# Designing a minibinder against a Maricaulis HEAT repeat protein

A tryptophan sits among the helices of our target, a HEAT repeat-containing protein from Maricaulis, offering its broad ring to a binder. Greasy side chains lie nearby, and farther along come a histidine, arginines, aspartates and a phenylalanine.

The target, possibly one domain of the full protein: MSDTEDTVLSMIGAALHADAPGDIIAEIEAALGSDDRWVLNACILSIGHMARRFRTYPADLKARVWLAARTSSHADVLAGTLGDAESDIATFKAEAV

The starting minibinder, 88 residues long: NEEEEEEEELEESLLQLRIMIYQLLSYAQEAEKGKGKKEAIKKFKKFLKKFVKLAKKVLPPEERKEQLEYLISEIDDEEVKKIVKEYL

A model of the two together, with the target as the first chain:
Amino acid sequence: MSDTEDTVLSMIGAALHADAPGDIIAEIEAALGSDDRWVLNACILSIGHMARRFRTYPADLKARVWLAARTSSHADVLAGTLGDAESDIATFKAEAV
Amino acid sequence: NEEEEEEEELEESLLQLRIMIYQLLSYAQEAEKGKGKKEAIKKFKKFLKKFVKLAKKVLPPEERKEQLEYLISEIDDEEVKKIVKEYL
């Protein structure tokens, strides 16, 4: 849990403090091969952070993150996080790039 | 076994609380920008209720207070600070 926790908090911290969307995208790209519940959760949340902070989201990467989450053995526990990120995209009118 | 499962559930809840702190700070930062402030505050209030509910389940009262004070220390917007102070 501590190695996973460090990874997750680093990703989310980077998403909160990044100067540009590219840094967030790079973190998601690096993590996306994982089936770890918390790593996938952090990928989804990072899309939501990007939508809130930059009013954009990476359409192709989002599709890959959503697919990974929906096909994961953890899909049930990730559903709420997917909903939160979609709500942020809608609320802050983030545009696909 | 059941003891290992309970320890894992606690650790997961503590991680979830830490993740929720980042979510709250993100909504607070968005509120500070001014554009979309109403929406950001509405989401902040909703998410704060979720945070407090989980924190009451897994944190002693003193640690809950410390987390809320940490949020206040990181937030610049006075309206958002006031919302957090209602839970102290």

Every structure and binding outcome here is a computational prediction, not a measurement.

The binder's first helix runs from the target's tryptophan, Trp38, past His49 to Arg52 and Arg55. Its second helix faces the target's Asp88, Thr91 and Phe92. Each design makes one mutation in the template, meaning the best binder so far.

## Along the two binder helices

Leu15→Phe changes a first-helix residue that rests against the target's Glu5, Leu9 and Trp38. Predicted binding is about level with the template, which stays. The ring adds the target's Val8, but binder Arg18 and Leu25 lose their contacts, so gains and losses may cancel.

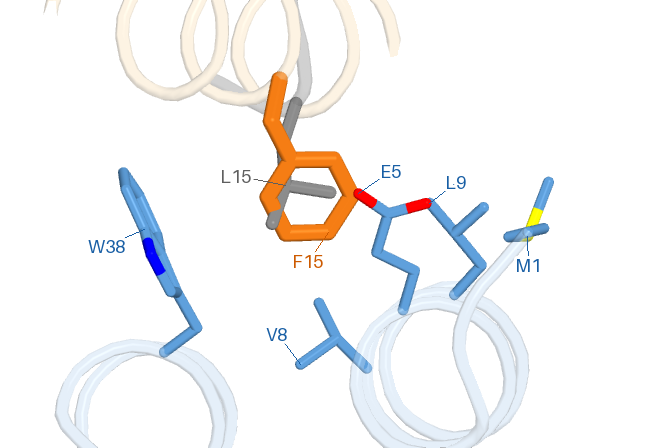
Leu15→Phe beside the target's Glu5, Val8, Leu9 and Trp38, with the old side chain gray, the new one orange and target residues blue. These views use one predicted model apiece and draw its polar contacts as dashes; some don't hold up in repeat predictions, and the text doesn't count them.

Gln23→Leu replaces a mid-helix amide that hydrogen-bonds to the target's His49 and Arg52. Predicted recognition is far poorer than in the template, and the model cannot place the binder reliably. A purely greasy side chain probably sits badly among these polar neighbors.

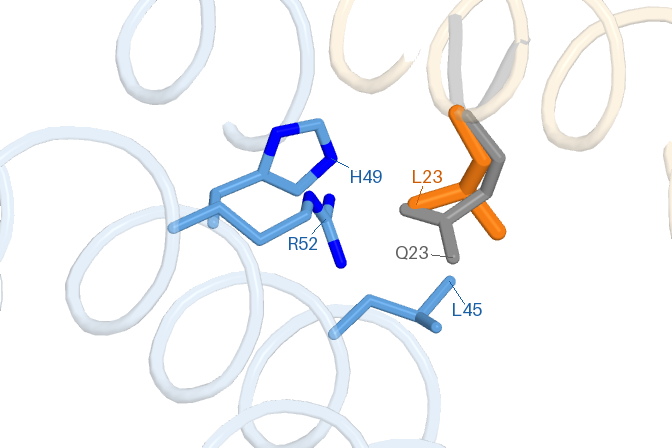
Gln23→Leu overlaid on the template's pose, near the target's Leu45, His49 and Arg52.

Arg18→Glu reverses the charge of a first-helix residue that forms a salt bridge with the target's Glu5 and leans on Leu9. The mutation sharply lowers predicted affinity, leaving no dependable pose. Attraction to Glu5 presumably becomes repulsion.

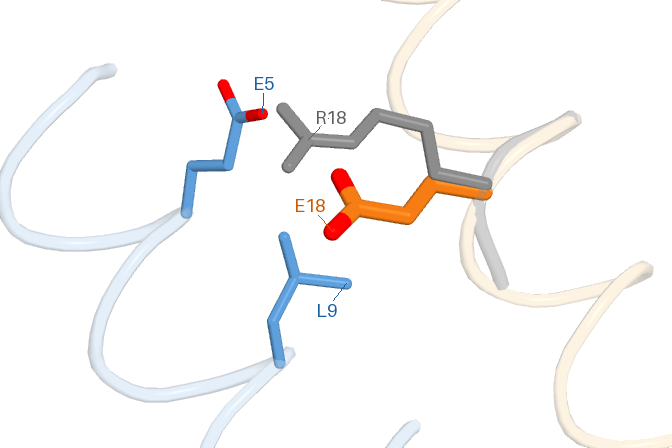
Arg18→Glu overlaid on the template's pose, beside the target's Glu5 and Leu9.

Lys50→Tyr alters a second-helix residue that only grazes the target's Asp84. Computed binding falls steeply, and no convincing complex emerges. So faint an original contact does not explain the loss.

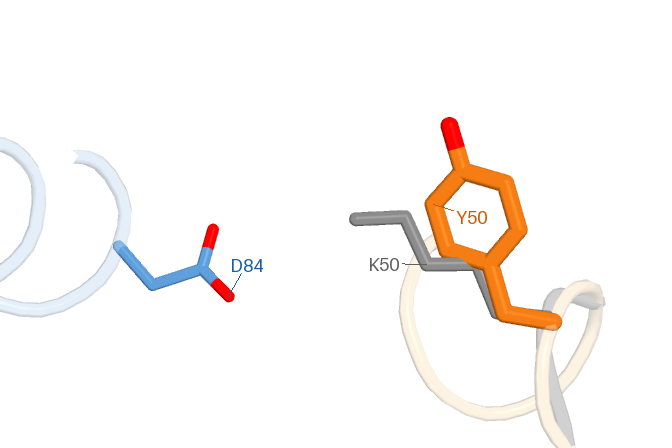
Lys50→Tyr overlaid on the template's pose, near the target's Asp84.

## Facing the target's arginines

Ser26→Gly removes a first-helix hydroxyl that hydrogen-bonds to the target's His49 and Arg52. Predicted recognition improves greatly, and this design becomes the template. Arg52 now bonds to the Gly26 backbone and to binder Gln29, while binder Leu25, Lys35 and Ala40 lose contacts. Glycine usually costs a helix some stability, but here it may make room for a closer fit against Arg52.

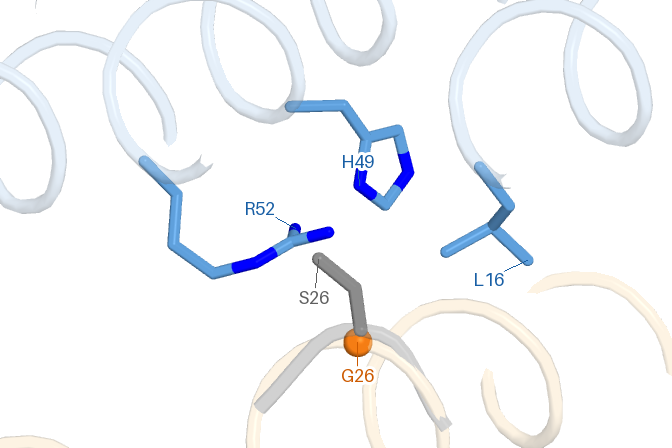
Ser26→Gly with the target's Leu16, His49 and Arg52.

Glu12→Leu, early in the first helix, replaces an acid that pairs with the target's Arg37 and lies against Trp38. Modelled affinity drops far below the template's. Leucine still touches Trp38, which points to the missing salt bridge as the cause.

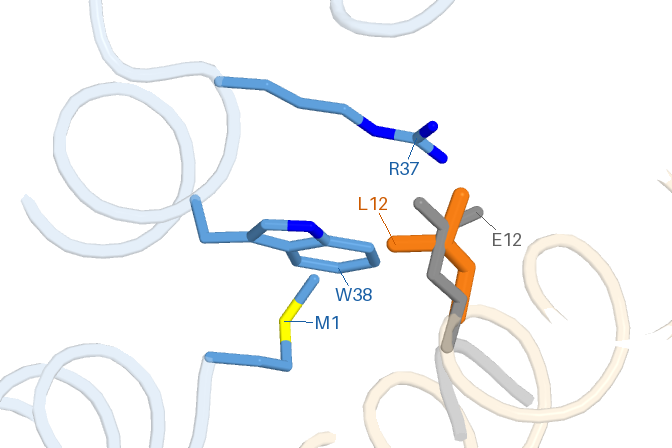
Glu12→Leu beside the target's Arg37 and Trp38.

Glu30→Leu makes the same swap late in that helix, where the glutamate contacts the target's Arg52 and Phe92 and forms a salt bridge with Arg55. Predicted binding is down by a wide margin. Leucine keeps the packing, but the bridge disappears, as do the bonds from binder Gly26 and Gln29 to Arg52. This positively charged patch seems to need an acidic partner.

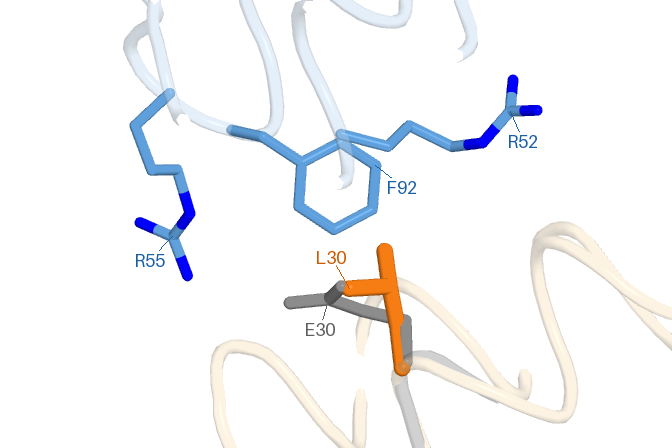
Glu30→Leu among the target's Arg52, Arg55 and Phe92.

## The center of the interface and its flanks

Gln23→Arg lengthens and charges a residue that, in the current template, hydrogen-bonds only to the target's His49. Predicted recognition is poorer. Arginine gives up His49, lies along the target's Leu45 and forms a salt bridge with Asp88. That apparently fails to pay for fitting a long, charged side chain here.

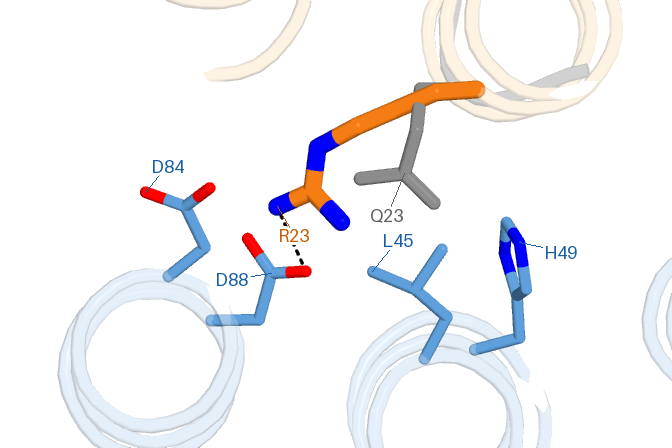
Gln23→Arg with the target's Leu45, His49, Asp84 and Asp88.

Leu15→Lys puts a charge where the template's leucine nestles against the target's Glu5 and Trp38. Computed affinity falls drastically, and the binder's placement becomes uncertain. Although Glu5 could offer a charge partner, this spot probably needs a hydrophobic group, as both leucine and phenylalanine provide.

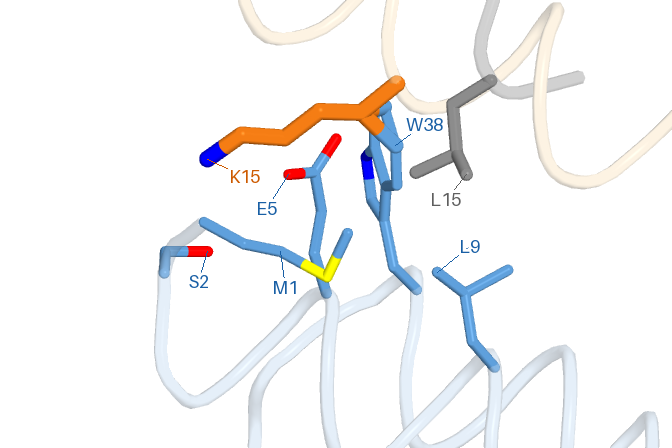
Leu15→Lys near the target's Glu5, Leu9 and Trp38.

Ala40→His enlarges a second-helix residue that just brushes the target's Phe92. Predicted binding is down relative to the template. Histidine reaches the target's Arg52 and Phe92, and binder Glu30 gains a salt bridge with Arg53. However, binder Gly26 loses its bond to Arg52, and Tyr27 its packing on Asp88 and Phe92, suggesting that the ring crowds its neighbors.

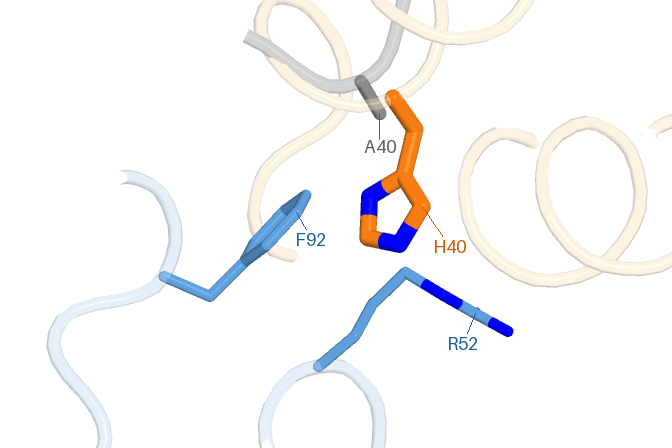
Ala40→His beside the target's Arg52 and Phe92.

Gln23→Lys puts another positive side chain in place of the amide bonded to the target's His49. Modelled recognition is weaker than the template's. Lysine contacts the target's Leu45 and pairs with Asp84. As with arginine, the new salt bridge seems not to compensate for length and charge at this position.

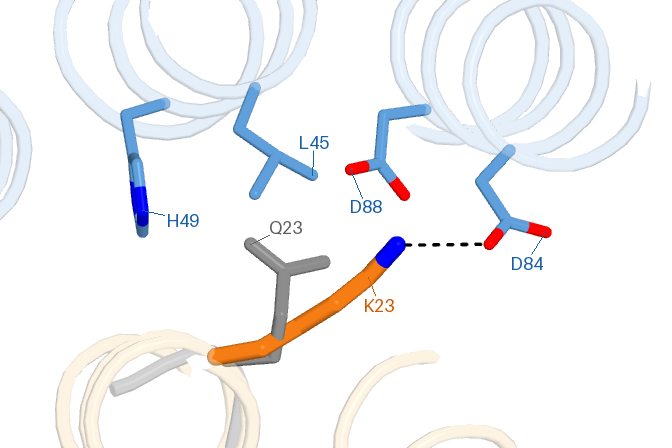
Gln23→Lys with the target's Leu45, His49, Asp84 and Asp88.

Gly26→Asp adds an acid where the binder's backbone hydrogen-bonds to the target's Arg52. Predicted affinity plunges, with no trustworthy pose. Despite the arginines nearby, space probably matters more than charge, since even serine fares much worse than glycine.

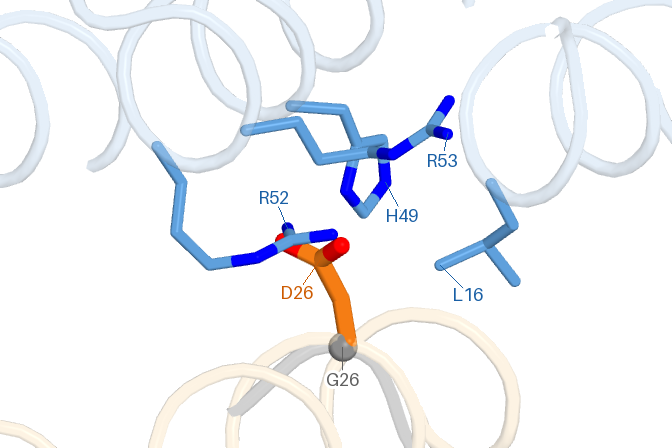
Gly26→Asp overlaid on the template's pose, near the target's Leu16, His49, Arg52 and Arg53.

Gln16→Ile swaps a first-helix residue lying against the target's Trp38. Computed binding is far below the template's, and the model settles on no reliable arrangement. The contacts give no clear reason, though isoleucine's branch near the backbone may fit the ring less well than a flexible glutamine.

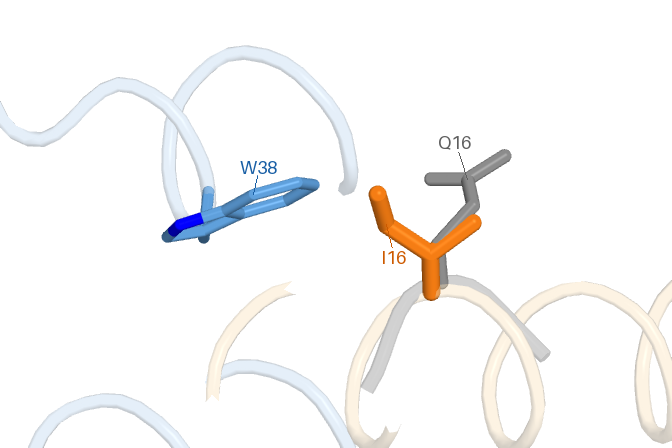
Gln16→Ile overlaid on the template's pose, beside the target's Trp38.

## Around the target's Phe92 and His49

Lys43→Leu replaces a second-helix residue that hydrogen-bonds to the target's Ser87, forms a salt bridge with Asp88 and touches Thr91 and Phe92. Predicted recognition improves, so the mutation joins Gly26 in the template. Leucine keeps only Thr91 and Phe92, while binder Glu30 gains a salt bridge with Arg52 and Ala40 meets Phe92. Hydrophobic packing may be worth more here than lysine's polar bonds, which compete with water.

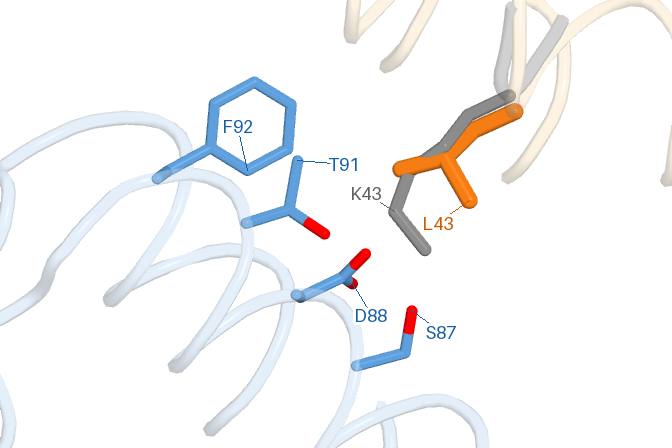
Lys43→Leu with the target's Ser87, Asp88, Thr91 and Phe92.

Gln23→Thr shortens the binder side chain that hydrogen-bonds to the target's His49. Predicted affinity holds roughly steady, and the template keeps glutamine. Threonine scarcely reaches His49; elsewhere, binder Tyr22 gains contact with the target's Gly13 and Glu30 loses its bridge to Arg52. The His49 bond thus looks dispensable, and being polar but uncharged may be what counts.

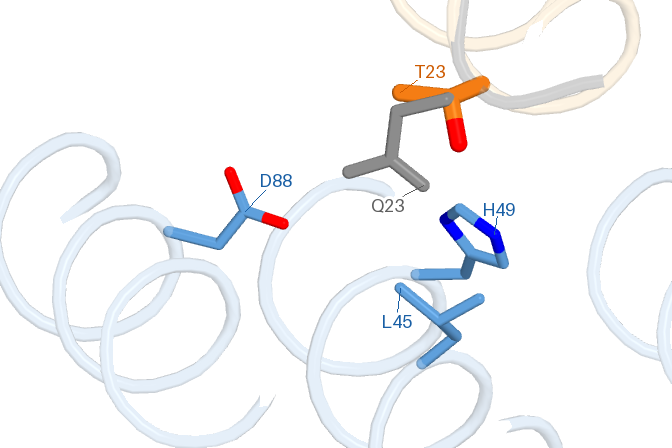
Gln23→Thr near the target's Leu45, His49 and Asp88.

Gly36→Tyr adds a ring in the loop between the two binder helices, where glycine hardly touches the target's Phe92. Predicted binding is up, making this design the template. Tyrosine lies against the target's Arg55, Phe92 and Lys93, surroundings that suit an aromatic ring. That probably outweighs the costs: binder Glu30 loses its bridge to Arg52, Ala40 leaves Phe92, and Lys33 comes near the like-charged Arg55.

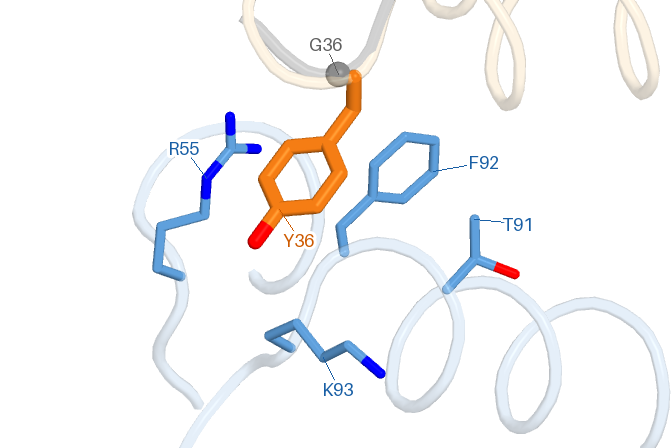
Gly36→Tyr with the target's Arg55, Thr91, Phe92 and Lys93.

## What the target asks of a binder

The best design overall carries Ser26→Gly/Gly36→Tyr/Lys43→Leu. It has a confidently modelled interface and is predicted to bind far better than the starting design.

Its sequence: NEEEEEEEELEESLLQLRIMIYQLLGYAQEAEKGKYKKEAIKLFKKFLKKFVKLAKKVLPPEERKEQLEYLISEIDDEEVKKIVKEYL

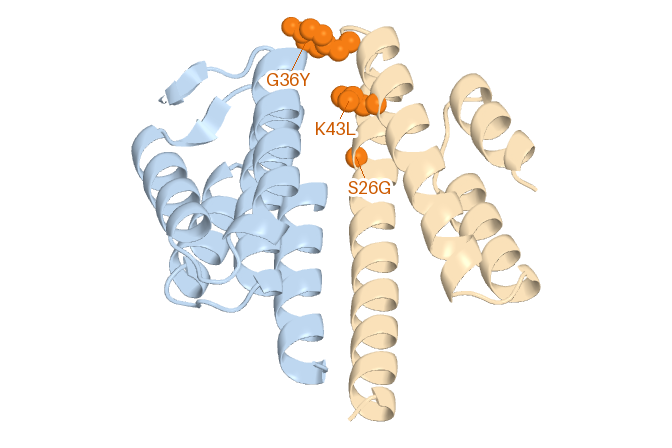
The final complex, with the target pale blue, the binder pale orange and side chains that differ from the start as orange spheres.

Around the target's Trp38, the predictions favor leucine or phenylalanine at binder position 15 and glutamine over isoleucine at 16. Binder Ile19 and Tyr22 cover the neighboring hydrophobic surface, and Tyr27 meets the target's Arg52, Asp88 and Phe92, though these go untested. The predictions also favor keeping the charge pairs: binder Glu12 with target Arg37, Arg18 with Glu5, and Glu30 with Arg55.

In the center, they favor glycine at binder position 26 and a neutral polar residue, glutamine or threonine, at 23. Near the target's Phe92, they favor tyrosine at 36, leucine at 43 and a small alanine at 40.

The changes to avoid, by these predictions, are breaking those charge pairs, adding a side chain at 26, and placing lysine at 15, leucine or a long positive residue at 23, histidine at 40 or tyrosine at 50.